# Antibody substitutions against a TMhelix containing protein

The target is a TMhelix containing protein from unclassified Caudoviricetes: MPNGINQQEKEYFFRVTVVVAKAYAGITSEYQHHYNGTYTHTSDGYFSGKTAYNGFIDWVTERYGQDGTMIVKTFNLI

The starting antibody Fv, with heavy (H:) and light (L:) chains each numbered sequentially: VH: EVQLLQSGAELVRPGALVKLSCKASGFIFTDLDIHWVKQRPEQGLEWFGWIDQKRRATIYDPKFQGKASITADTSSNTAYLQLSSLTSEDTAVYYCAGTPTKGDGRYYWGQGTSVTVSS VL: DVLMTQTPLSLPVSLGDQASISCRSSQSAVLSDGNTPFEWYLQKPGQSPKLLIYKVSNRDSGVPDRFSGSGSGTDFTLKISRVEAEDLGVYYCFQFIALQTTFGGGTKLEIK

All structures and binding effects here are computed predictions that only experiments could confirm.

## H:Arg55 to Thr and H:Thr101 to Asp

What happens with H:Arg55 to Thr in CDR-H2 and H:Thr101 to Asp in CDR-H3?

Predicted binding is weaker, so the starting sequence remains the working design. H:Arg55 hydrogen-bonds to target Tyr39 and the Gly55 backbone and rests on Trp59, while H:Thr101 only grazes target Arg63. Threonine probably lacks arginine's reach, but the candidate cannot be placed reliably on the target.

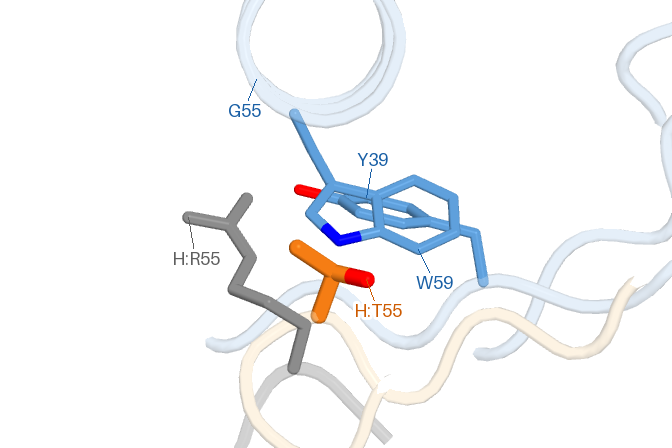
H:Arg55 to Thr overlaid on the earlier pose, with the old side chain gray, the new one orange, and target Tyr39, Gly55 and Trp59 blue. Throughout, dashed lines are the polar contacts of just the one model drawn; only those that persist from model to model count as bonds in the text.

## H:Gln53 to Pro and H:Thr99 to Arg

How do H:Gln53 to Pro in CDR-H2 and H:Thr99 to Arg in CDR-H3 fare?

They give a predicted gain, and both enter the working design. Neither position holds a steady contact with the target before or after, so contacts do not explain it. An effect on loop shape is possible.

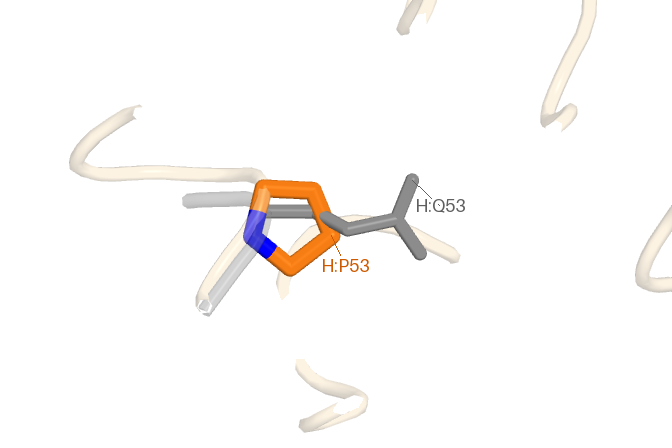
H:Gln53 to Pro, with no target residue near enough to draw.

## H:Arg56 to Ser and L:Ser32 to Lys

What follows from H:Arg56 to Ser in CDR-H2 and L:Ser32 to Lys in CDR-L1?

Predicted binding is about the same, and neither is kept. Serine gives up H:Arg56's salt bridge to target Glu9 and backbone hydrogen bond to Thr40. Meanwhile L:Lys32 gains a backbone hydrogen bond with target Gly65, and L:Leu31 meets target Gln66. These changes may offset each other.

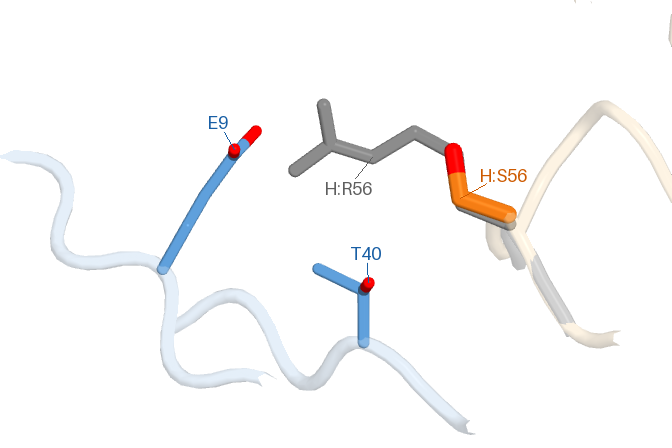
H:Arg56 to Ser beside target Glu9 and Thr40.

## H:Arg56 to Gly and L:Leu31 to Tyr

What about H:Arg56 to Gly, paired with L:Leu31 to Tyr in CDR-L1?

The predicted effect is negative, and the working design stands. Glycine keeps the backbone hydrogen bond to target Thr40 but loses the packing there and the Glu9 salt bridge. L:Tyr31 newly touches target Gly65. Since the serine candidate loses that bridge without a net cost, glycine's flexibility or the bulky tyrosine may contribute.

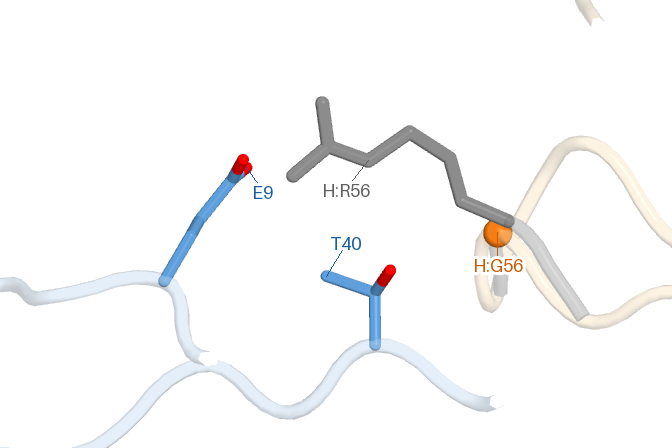
H:Arg56 to Gly beside target Glu9 and Thr40.

## L:Gln27 to Thr and L:Leu99 to Ile

What do L:Gln27 to Thr in CDR-L1 and L:Leu99 to Ile in CDR-L3 do?

This candidate is predicted to bind more weakly and is dropped. The shorter threonine loses glutamine's hydrogen bond to target His33 and its packing against Tyr31. Isoleucine retains leucine's contacts with target Tyr35 and Tyr64, but not Arg63. Branching close to the backbone may fit either site less well.

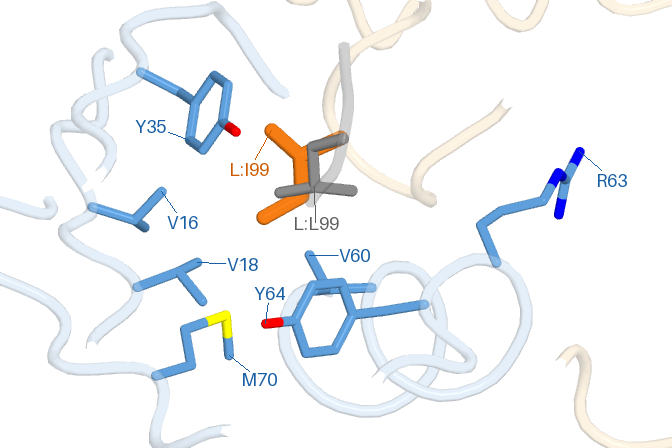
L:Leu99 to Ile among target residues including Tyr35, Val60, Arg63 and Tyr64.

## L:Val30 to Tyr and L:Gln100 to Ile

How does the design respond to L:Val30 to Tyr in CDR-L1 and L:Gln100 to Ile in CDR-L3?

The result is a predicted loss, so neither is retained. Tyrosine reaches target Asp67, where valine has no steady partner. Isoleucine still lies against target Tyr35 but cannot make glutamine's hydrogen bond to it, and H:Pro62 loses contact with target His34. Either substitution could be responsible.

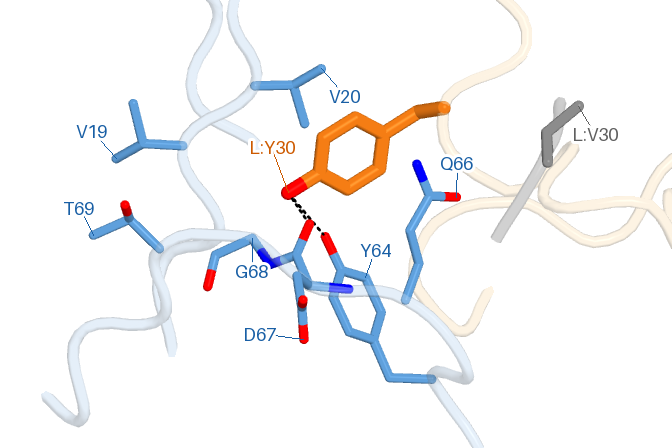
L:Val30 to Tyr near target Gln66, Asp67 and Gly68, with the old binder overlaid on the new pose.

## H:Pro53 to Gln and H:Arg99 to Val

What if H:Pro53 to Gln restores the starting residue, alongside H:Arg99 to Val?

Predicted binding is much weaker, and the working design is unchanged. Neither outgoing residue contacts the target steadily, and the candidate has no dependable pose to explain the loss. It differs from the starting sequence only at H:99, which suggests that this position matters indirectly.

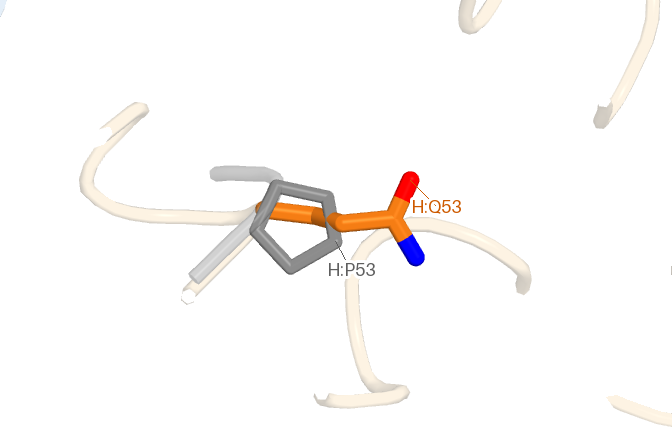
H:Pro53 to Gln, with no target residue within drawing distance.

## H:Ile59 to Phe and H:Thr101 to Trp

What comes of H:Ile59 to Phe in CDR-H2 with H:Thr101 to Trp?

The pair brings a predicted loss and is set aside. Phenylalanine meets target Phe14, Tyr35 and Trp59, just as isoleucine does. Tryptophan lies against target Glu62 and Arg63, where threonine only brushes Arg63, and L:Val2 loses target His33. The contacts offer no clear cause, though either larger side chain might crowd the interface.

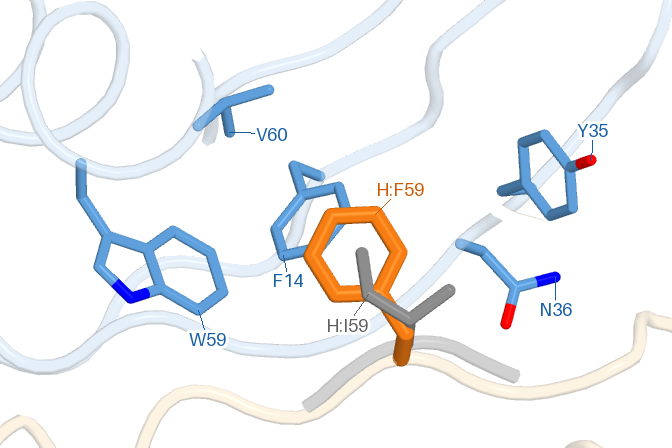
H:Ile59 to Phe with target Phe14, Tyr35 and Trp59.

## H:Asp33 to Ser and L:Gln100 to Phe

What is the effect of H:Asp33 to Ser in CDR-H1 with L:Gln100 to Phe?

The predicted effect is roughly neutral, and neither is adopted. Serine loses the salt bridge to target Arg63, although H:Thr101 now packs against that arginine. Phenylalanine keeps contact with target Tyr35 without glutamine's hydrogen bond. Losing that bond therefore may not, by itself, explain the earlier L:Ile100 result.

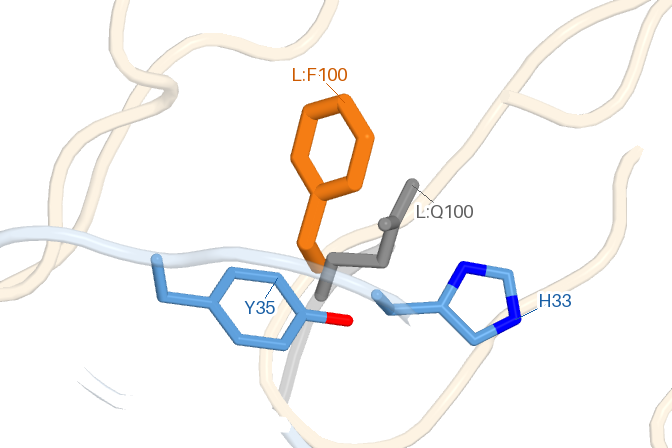
L:Gln100 to Phe beside target His33 and Tyr35.

## L:Val30 to Glu and L:Leu31 to His

How do the CDR-L1 neighbors L:Val30 to Glu and L:Leu31 to His perform?

The candidate is predicted to bind more tightly and becomes the working design. The old hydrophobic residues have no steady target partners. L:Glu30 now makes a backbone hydrogen bond to target Lys22, and L:His31 rests against target Asp67. L:Ile97 and L:Ala98 also gain contacts with target His33 and Val18, respectively. Polar residues may suit this charged patch, though neither substitution can be credited alone.

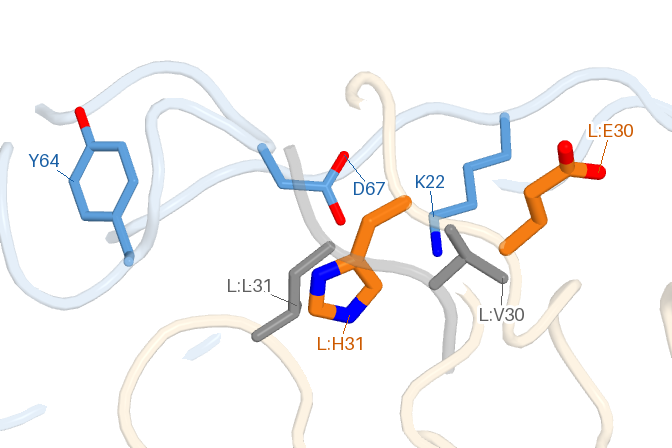
L:Val30 to Glu and L:Leu31 to His with target Lys22, Tyr64 and Asp67.

## H:Asp33 to Asn and L:Gln27 to Ser

Where do H:Asp33 to Asn and L:Gln27 to Ser lead?

Predicted binding is essentially unchanged, so the working design stays. Neutral asparagine loses the salt bridge to target Arg63. The short serine loses the hydrogen bonds that glutamine now makes to target Ser29 and the Val20 backbone. L:Leu99 gains contact with target Val18, but the contacts do not show why these losses are tolerated.

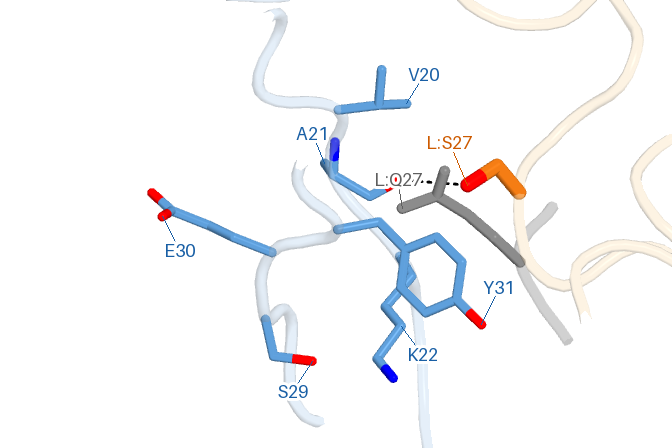
L:Gln27 to Ser near target Val20, Lys22, Ser29 and Tyr31.

## H:Asp52 to Ala and L:Ser32 to Asp

What results from H:Asp52 to Ala in CDR-H2 and L:Ser32 to Asp?

A large predicted loss rules the pair out. Alanine still touches target Trp59 but lacks aspartate's hydrogen bond to it and salt bridge to Arg63. L:Asp32 trades serine's backbone hydrogen bond to target Asp67 for one with Gln66, and puts a negative charge near Asp67. Both the lost polar contacts and charge repulsion are plausible causes.

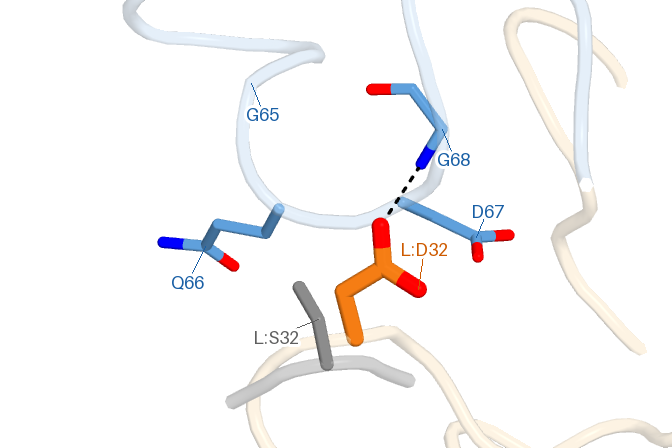
L:Ser32 to Asp beside target Gly65, Gln66, Asp67 and Gly68.

## H:Arg56 to Ile and H:Ala57 to Glu

How does CDR-H2 take H:Arg56 to Ile and H:Ala57 to Glu?

The predicted effect is strongly negative, and both are discarded. H:Arg56 engages target Glu9 and Thr40, while H:Ala57 sits against target Tyr39 and Trp59. The new contacts are too uncertain to describe. Because an earlier candidate tolerates losing this arginine, a larger, charged glutamate beside the aromatic rings is a reasonable suspect.

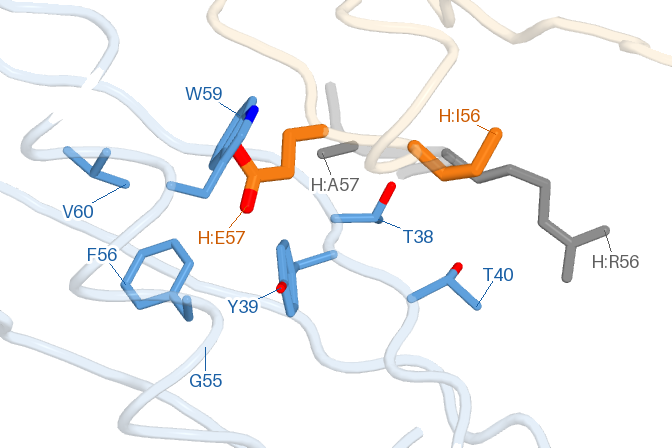
H:Arg56 to Ile and H:Ala57 to Glu overlaid on the earlier pose, near target Tyr39, Thr40 and Trp59.

## H:Arg55 to Lys and H:Ala57 to Pro

What happens when H:Arg55 to Lys accompanies H:Ala57 to Pro?

This candidate is predicted to bind much more weakly and is not kept. In the working design, H:Arg55 lies on target Trp59 and pairs with Glu62, despite the like charge of nearby Arg63. No reliable pose emerges for the candidate. Lysine lacks arginine's flat end group, and proline may distort the backbone where alanine meets target Tyr39 and Trp59.

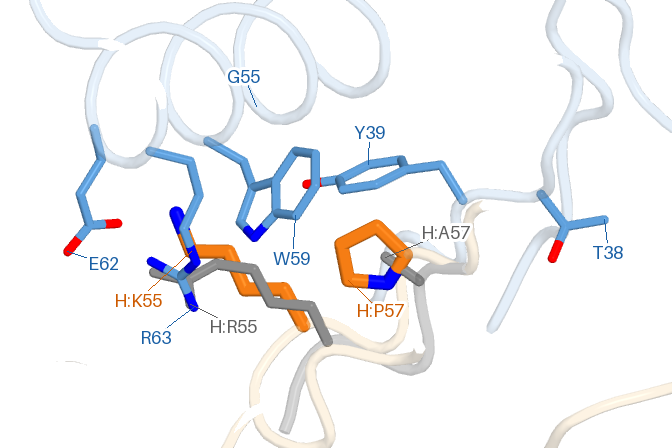
H:Arg55 to Lys and H:Ala57 to Pro with target Tyr39, Trp59, Glu62 and Arg63.

## H:Ala57 to Ser and H:Arg99 to Tyr

What do H:Ala57 to Ser and H:Arg99 to Tyr bring?

Predicted binding is stronger, and both join the working design. Serine preserves alanine's packing with target Tyr39 and Trp59 and adds a hydrogen bond to the Thr40 backbone. H:Tyr99, like arginine, has no steady target contact. The pose also shifts: L:Ser32 bonds to the backbone of target Glu62, while L:Ser28 and L:Glu30 release target Lys22. Serine's small hydroxyl plausibly helps, but tyrosine could contribute indirectly.

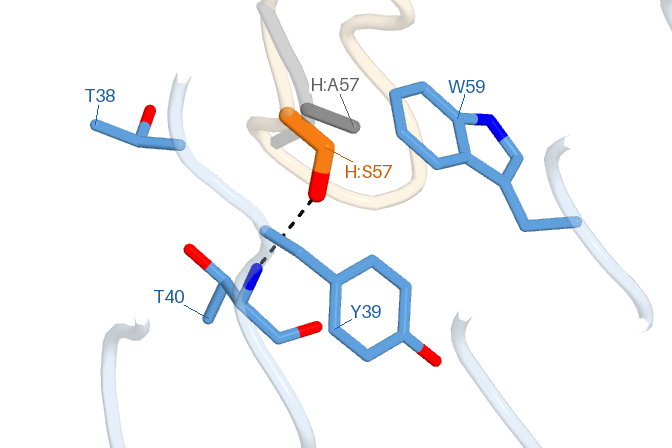
H:Ala57 to Ser with target Thr38, Tyr39, Thr40 and Trp59.

## The resulting design and what the predictions favor

The best design overall is: VH: EVQLLQSGAELVRPGALVKLSCKASGFIFTDLDIHWVKQRPEQGLEWFGWIDPKRRSTIYDPKFQGKASITADTSSNTAYLQLSSLTSEDTAVYYCAGYPTKGDGRYYWGQGTSVTVSS VL: DVLMTQTPLSLPVSLGDQASISCRSSQSAEHSDGNTPFEWYLQKPGQSPKLLIYKVSNRDSGVPDRFSGSGSGTDFTLKISRVEAEDLGVYYCFQFIALQTTFGGGTKLEIK

It carries H:Gln53 to Pro, H:Ala57 to Ser, H:Thr99 to Tyr, L:Val30 to Glu and L:Leu31 to His. Its predicted gain over the start is large, and its interface is modelled with confidence.

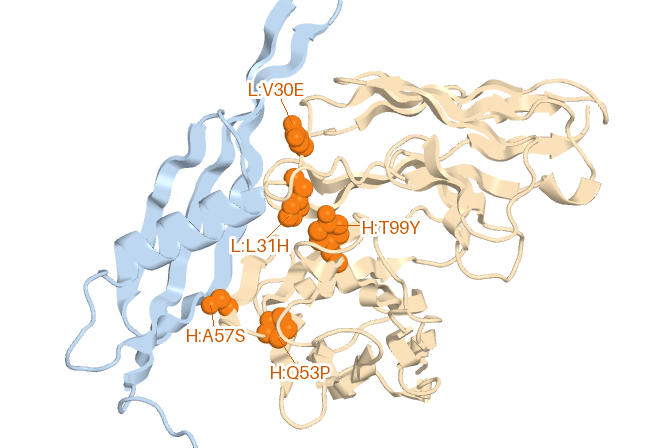
The whole final complex, with the target pale blue, the binder pale orange and side chains that differ from the start as orange spheres.

In the model, CDR-H2 and CDR-L3 carry much of the interface. The predictions favor aspartate at H:52 for target Trp59 and Arg63, arginine at H:55 for target Trp59 and Glu62, and a small residue such as serine at H:57. H:Thr58 and H:Tyr60 pair backbones with target strand residues Thr38 and Asn36. Medium-sized aliphatic side chains at H:59 and L:99 suit the aromatic surface around target Tyr35.

The predictions also favor polar residues at L:30 and L:31, proline at H:53 and tyrosine at H:99, while H:33 appears more forgiving. They argue against glutamate or proline at H:57, removing the acid at H:52, and placing an acid at L:32 beside target Asp67. Because every substitution comes paired with another, each of these preferences remains an inference.